Side-chain swaps in a minibinder against a Streptomyces OB-fold protein

The target is a bacterial OB-fold domain-containing protein from Streptomyces sp. WM4235.

Target sequence: MTACHHFPHLGGTSTVADAKTKATDGTPVTLTGYVIQEVGPGQYKFQDVTGTITVEISREDLPPTEFNEKTKLKIRGDVDKSDTHIRVSVDIVEITA

Starting binder sequence: SFSAGMRAVLAEALAAFIAAYRDDPELYRAYRNLYLRFQQASDGELEEILREMIEVQGRNAGYSDEEIELSYRFFRRLAEEQ

Folding the sequences together gives this model.
Amino acid sequence: MTACHHFPHLGGTSTVADAKTKATDGTPVTLTGYVIQEVGPGQYKFQDVTGTITVEISREDLPPTEFNEKTKLKIRGDVDKSDTHIRVSVDIVEITA
Amino acid sequence: SFSAGMRAVLAEALAAFIAAYRDDPELYRAYRNLYLRFQQASDGELEEILREMIEVQGRNAGYSDEEIELSYRFFRRLAEEQ
Repeated sequence: MTACHHFPHLGGTSTVADAKTKATDGTPVTLTGYVIQEVGPGQYKFQDVTGTITVEISREDLPPTEFNEKTKLKIRGDVDKSDTHIRVSVDIVEITA
Repeated sequence: SFSAGMRAVLAEALAAFIAAYRDDPELYRAYRNLYLRFQQASDGELEEILREMIEVQGRNAGYSDEEIELSYRFFRRLAEEQ
């Protein structure tokens, strides 16, 4: 069973803009885009067509295959709005082709 | 082709922005007007529409000149990959 299988019921999020404007704190999100910059230990700037957001990805959750800013990734995590800078705490990363 | 890739990227981005900012009248109108222009645009006009979209996004998000250039290169790269 997943907690986010109904868009009208759960208010699911598929873009960075939606995560910033529509998701509440702690809301699960799935985003597809690119890591364009590492901005700190385990912290990355993630970009899709609608914008950029900081994501937190633990080393053990990074894909084993080397990737760069041209590698399309699908990430899943929870929106963290506990401070003024919105982040996504990522728990799943997949390389998409 | 590059033009077909650019059309796919612009269609996806503008539709997503319109949906995301439907409750912000100024941004909604800006992205909707770009989408309408995009629908009527020749292949030669697509680059201008891309740059205008990035400027709307940059004003809203407070992009630096570097971030604007990175965004432009990002979209160009996506279009080439289509």

All structures and changes in binding described here come from computation, not from experiment.

The Q57M mutant is less likely to bind than the starting design, by the model. Gln57, on the binder's third helix, hydrogen bonds to the backbone of target Thr50. Methionine is similar in length but has no amide to make that bond, which may be why the mutant cannot be placed reliably on the target.

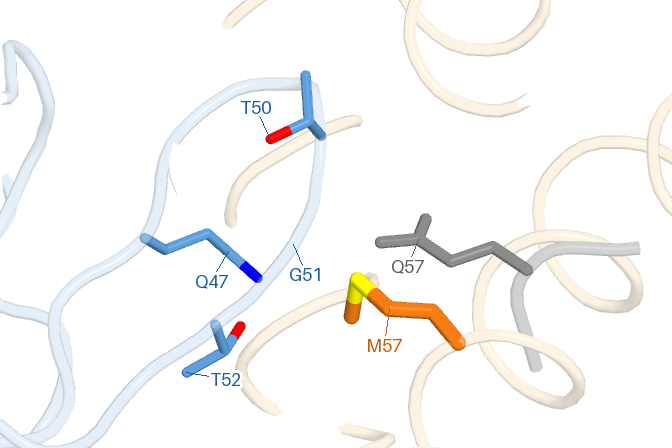
Q57M is shown near target Gln47, Thr50, Gly51 and Thr52, with the old side chain gray, the new one orange and target residues blue. These views use one predicted model apiece and draw its polar contacts as dashes; the text goes by what most predictions agree on, which may be fewer bonds.

S71T makes binding more likely, by the model, and this mutant becomes the working design. Serine and threonine at this position on the binder's fourth helix both only graze target Gln47, so the contacts do not explain the gain.

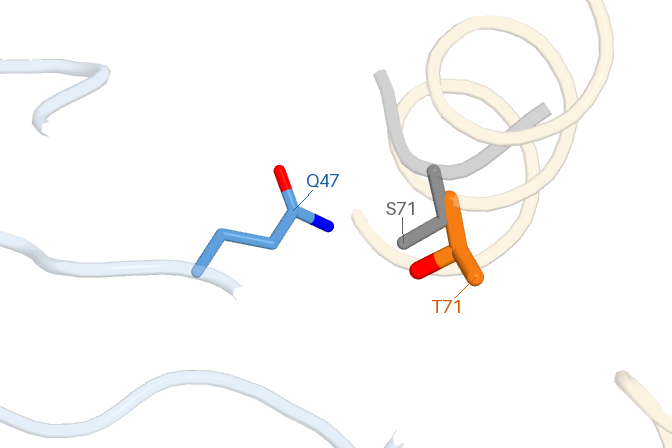
S71T is shown beside target Gln47.

With E12P, the model finds binding far less likely than for the working design. Binder Glu12, in the first helix, rests against target Val49, and the mutant has no dependable bound arrangement. Proline lacks a backbone amide hydrogen and probably distorts the helix that faces this valine.

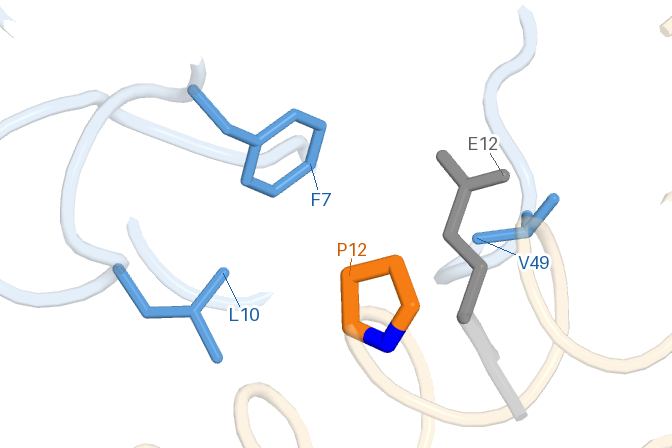
E12P is shown with target Phe7, Leu10 and Val49.

The A16R/F74V mutant is predicted to be much less likely to bind, and its position on the target is uncertain. In the working design, Ala16 of the first helix brushes target Thr15 and Thr50, while Phe74 of the fourth lies against target Tyr34, Gln47 and Asp48. Valine could leave much of that patch uncovered, or the long arginine could crowd the threonines.

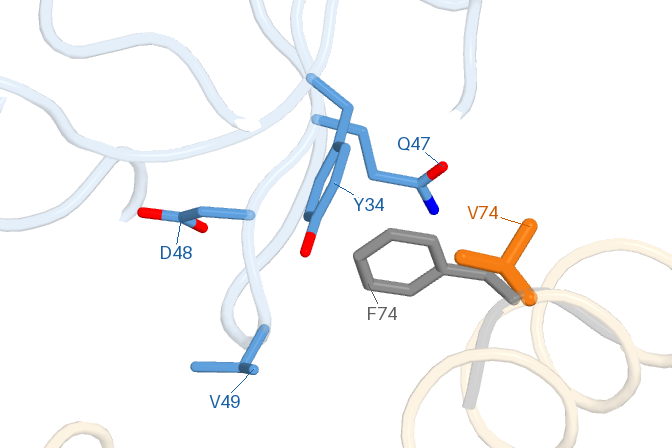
F74V, laid onto the earlier design's pose, is shown with target Tyr34, Gln47, Asp48 and Val49.

For D23N/L78E, the modelled likelihood of binding falls steeply, and no trustworthy complex emerges. Binder Asp23 sits in a loop just within reach of target Lys22, and Leu78, in the fourth helix, leans on target Tyr34. The swaps remove a negative charge near a lysine and add one beside an aromatic ring, and either could be costly.

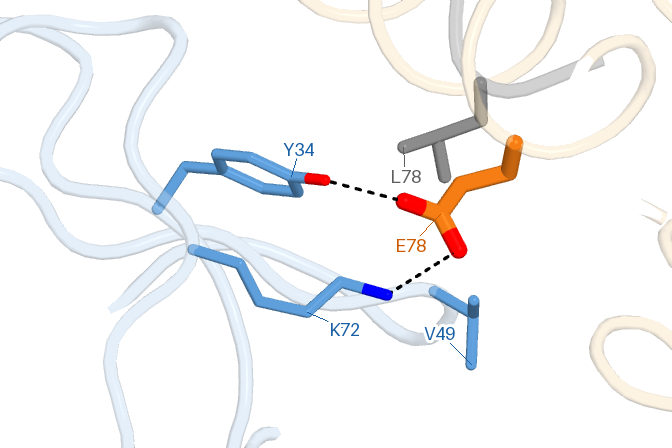
L78E is shown with target Tyr34, Val49 and Lys72.

D23N/F74L is also far less likely to bind, by the model, with no well-defined placement. Leucine keeps binder position 74 hydrophobic but lacks the flat ring that spans target Tyr34, Gln47 and Asp48. The accompanying loss of charge at Asp23 prevents assigning the result to that ring.

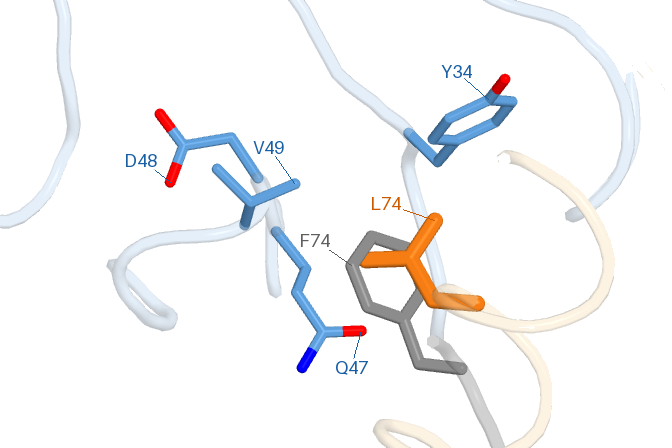
F74L is shown with target Tyr34, Gln47, Asp48 and Val49.

D23E/F74W leaves the binder much less likely to bind in the prediction, again without a settled complex. Here the charge near target Lys22 is preserved, which makes the bulky tryptophan the likelier cause. The three replacements of binder Phe74 together suggest a site fitted to phenylalanine, although each comes with a second swap.

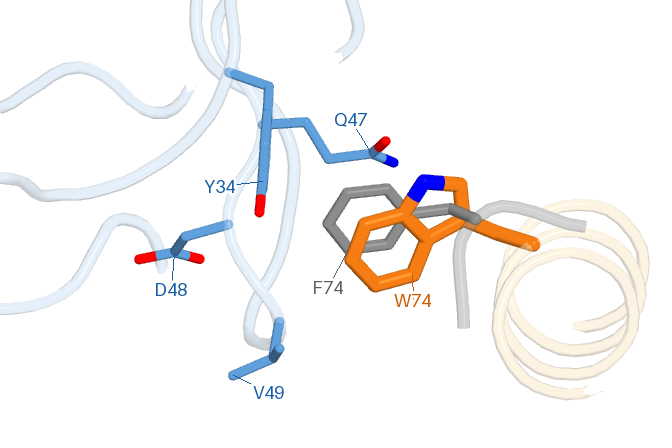
F74W is shown with target Tyr34, Gln47, Asp48 and Val49.

The model rates E12R/F17Y as far less likely to bind and cannot dock it convincingly. Binder Glu12 and Phe17, both in the first helix, normally press on target Val49 and Thr50, respectively. One swap reverses a charge and the other adds a hydroxyl to a packed ring, and their effects cannot be separated.

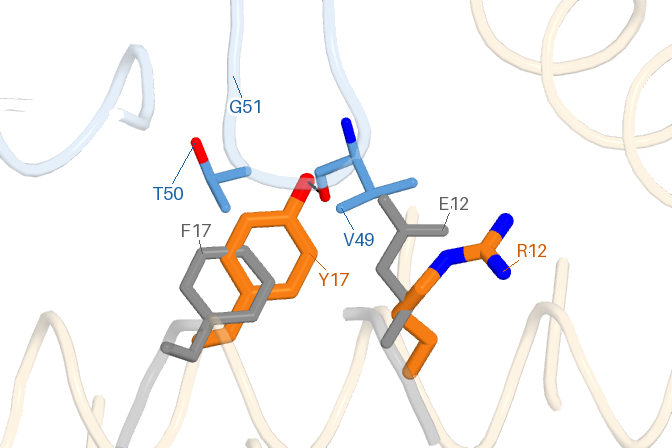
E12R/F17Y is shown with target Val49, Thr50 and Gly51.

With A19G/F75W, binding becomes much less likely, by the model, and the binder's location is unresolved. Its Ala19, in the first helix, only skims target Lys22, whereas Phe75, in the fourth, sits against target Val49. Glycine may loosen the helix, and tryptophan may be too large for the space beside the valine.

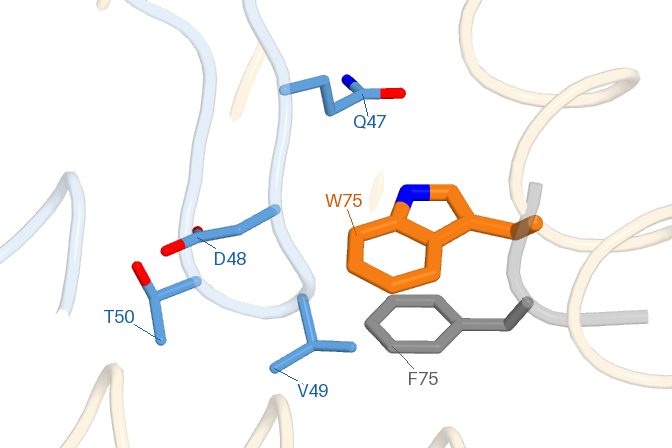
F75W is shown with target Gln47, Asp48, Val49 and Thr50.

The F17L/F75L mutant is far more likely to bind, by the model, and becomes the working design, retaining S71T. The leucines keep the partners of the phenylalanines, with Leu17 against target Thr50 and Leu75 against target Val49. Two hydrogen bonds appear elsewhere, from binder Gln57 to the backbone of target Val49 and from binder Thr71 to target Gln47. The smaller side chains may let the helices settle better around this target loop, though neither swap is tested alone.

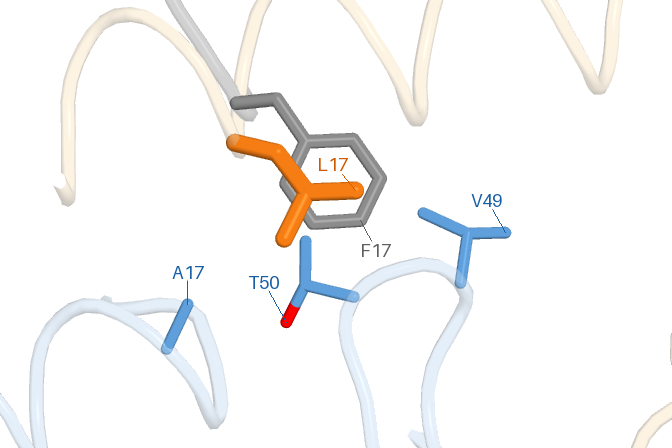
F17L is shown with target Ala17, Val49 and Thr50.

E67R is about as likely to bind as the working design, by the model, and is not kept. Glu67, on the binder's fourth helix, forms a salt bridge with target Lys45, whereas arginine hydrogen bonds to target Gln37. Either the new bond compensates or the salt bridge contributes little.

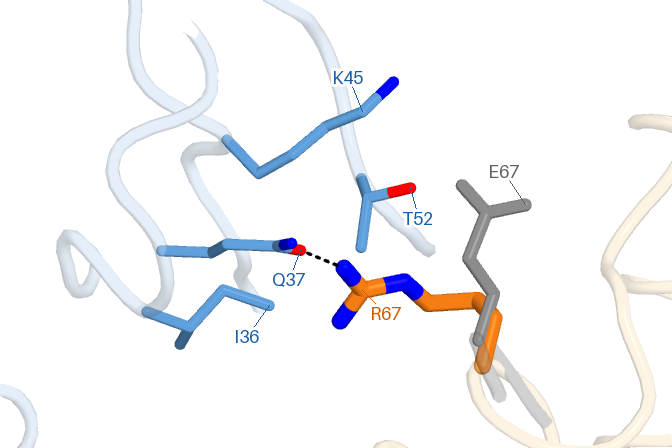
E67R is shown with target Ile36, Gln37, Lys45 and Thr52.

Y63W leaves the predicted likelihood of binding essentially unchanged, so the working design stands. Tyr63, in a binder loop, hydrogen bonds to the backbone of target Thr52, while tryptophan makes only glancing contact with Gly51 and Thr52. Binder Gln57 also shifts its bond from the target backbone at Val49 to that at Thr50. The tyrosine's bond thus appears dispensable.

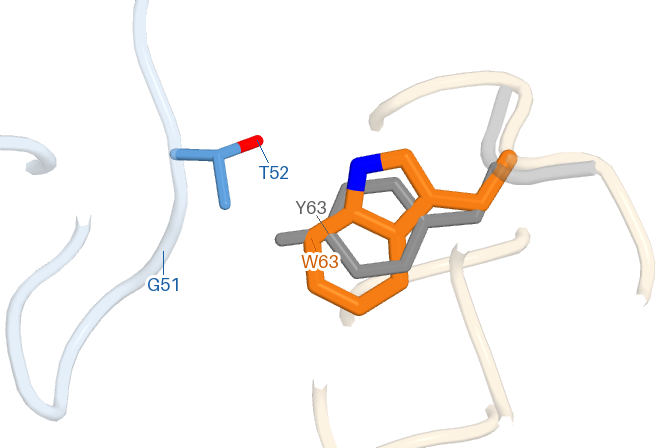
Y63W is shown with target Gly51 and Thr52.

By the model, R22P/Q57L is less likely to bind. Proline removes binder Arg22, a loop residue whose positive charge lies near target Lys22, and makes no lasting contact itself. Leu57 rests on target Thr50 and Gly51 but gives up the backbone bond to Val49. As with Q57M, a nonpolar side chain seems a poor substitute for glutamine, although the proline may also contribute.

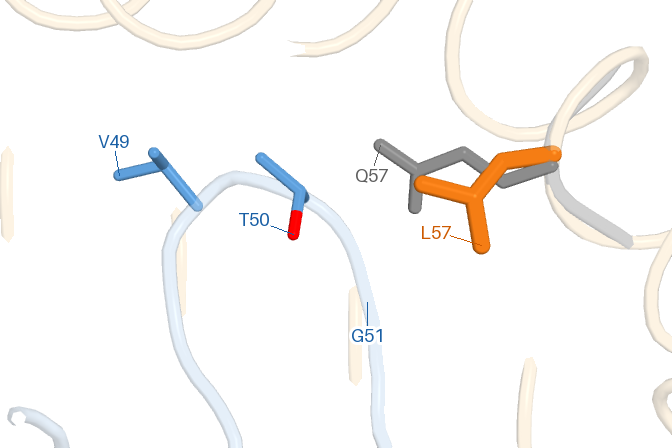
Q57L is shown with target Val49, Thr50 and Gly51.

L17Y/A19I is computed to be far less likely to bind and yields no credible complex. Tyrosine replaces the binder leucine lying against target Thr50, and isoleucine adds branched bulk to the first helix near target Lys22. Both mutants with Tyr17 fare badly, suggesting that its hydroxyl-bearing ring fits poorly, but neither isolates it.

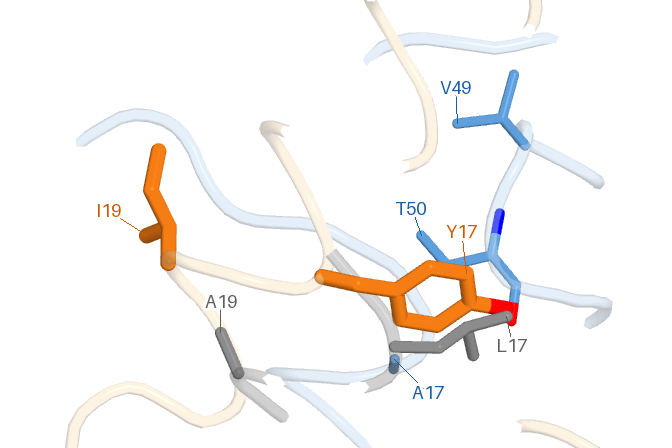
L17Y/A19I is shown with target Ala17, Val49 and Thr50.

The S1Q/L17N swaps make binding less likely, by the model. The binder's first residue has no persistent target contact in either form, so position 17 is the probable cause. Asn17 still lies against target Thr50 and adds a hydrogen bond to its backbone, which apparently does not repay the loss of leucine's hydrophobic surface.

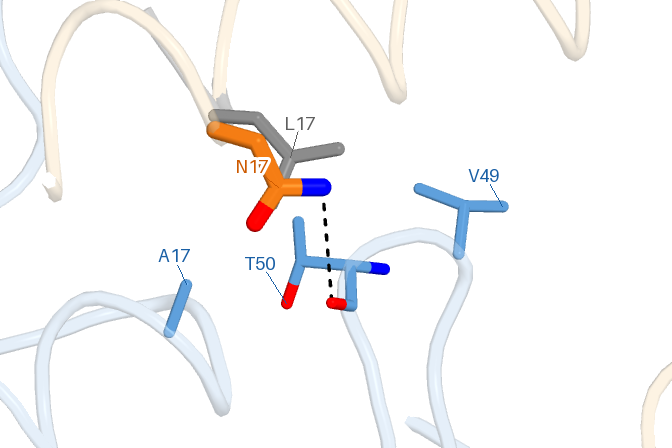
L17N is shown with target Ala17, Val49 and Thr50.

Y21H/R77H is much less likely to bind, according to the model. Binder Tyr21, in the first helix, lies firmly on target Thr21, which histidine scarcely reaches. Binder Arg77, in the fourth helix, rests on target Lys70 and hydrogen bonds to the backbone of Glu69, and histidine keeps only the Lys70 contact. Shorter side chains therefore thin the interface in two places, and either may account for the decline.

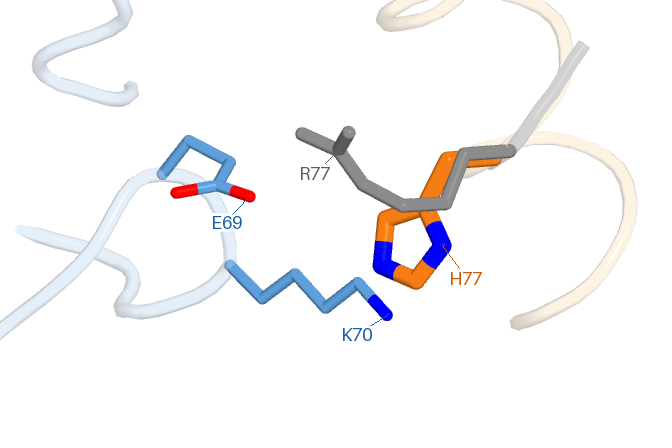
R77H is shown with target Glu69 and Lys70.

The L70Q/R77W mutant is more likely to bind, by the model, and becomes the working design. Leu70, on the binder's fourth helix, only grazes target Gln37 and Gln47, whereas glutamine hydrogen bonds to Gln47, and binder Thr71 loses its own bond to that residue. Trp77 gives up the bond to target Glu69 but lies against both Lys70 and Tyr34. The broader packing, the new polar partner or both may explain the gain.

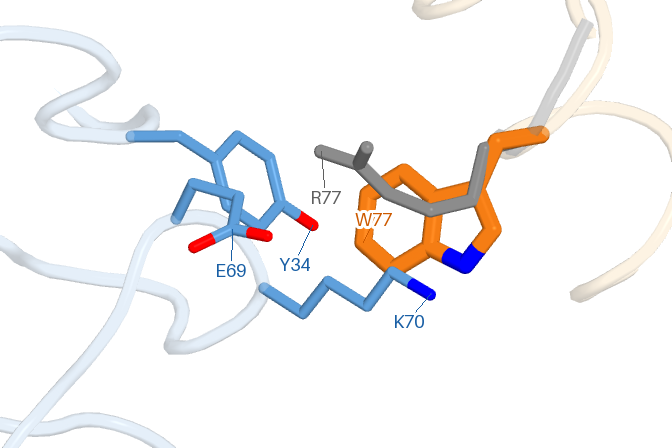
R77W is shown with target Tyr34, Glu69 and Lys70.

The best design overall carries F17L/L70Q/S71T/F75L/R77W. By the model, it is far more likely to bind than the starting design, and its interface is predicted with confidence.

Final binder sequence: SFSAGMRAVLAEALAALIAAYRDDPELYRAYRNLYLRFQQASDGELEEILREMIEVQGRNAGYSDEEIEQTYRFLRWLAEEQ

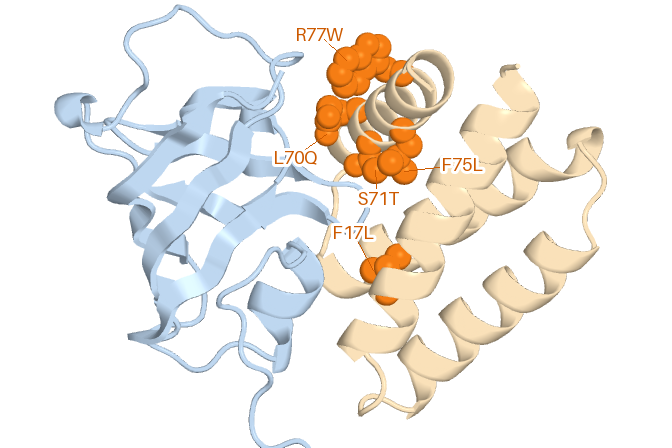
The final complex is shown with the target pale blue, the binder pale orange and side chains that differ from the start as orange spheres.

The predictions favor a binder that surrounds the target's Val49 and Thr50 loop with modestly sized side chains: leucines at binder positions 17 and 75, supported by Glu12 and Ala13, with Gln57 bonding to the loop backbone. Target Tyr34 is best covered by large hydrophobic groups, here Phe74, Trp77 and Leu78, and target Gln47 suits a polar partner such as Gln70. Binder Ala20 and Tyr21 meet the target helix bearing Ala17 and Thr21, and binder Asp23 forms a salt bridge with target Lys22. Binder positions 63 and 67 each tolerate the one swap tried.

The model disfavors proline at binder position 12 and nonpolar residues at 57. On evidence from paired swaps only, it also argues against tyrosine or asparagine at 17, tryptophan at 75, glutamate at 78, histidines at 21 and 77, and replacing Phe74.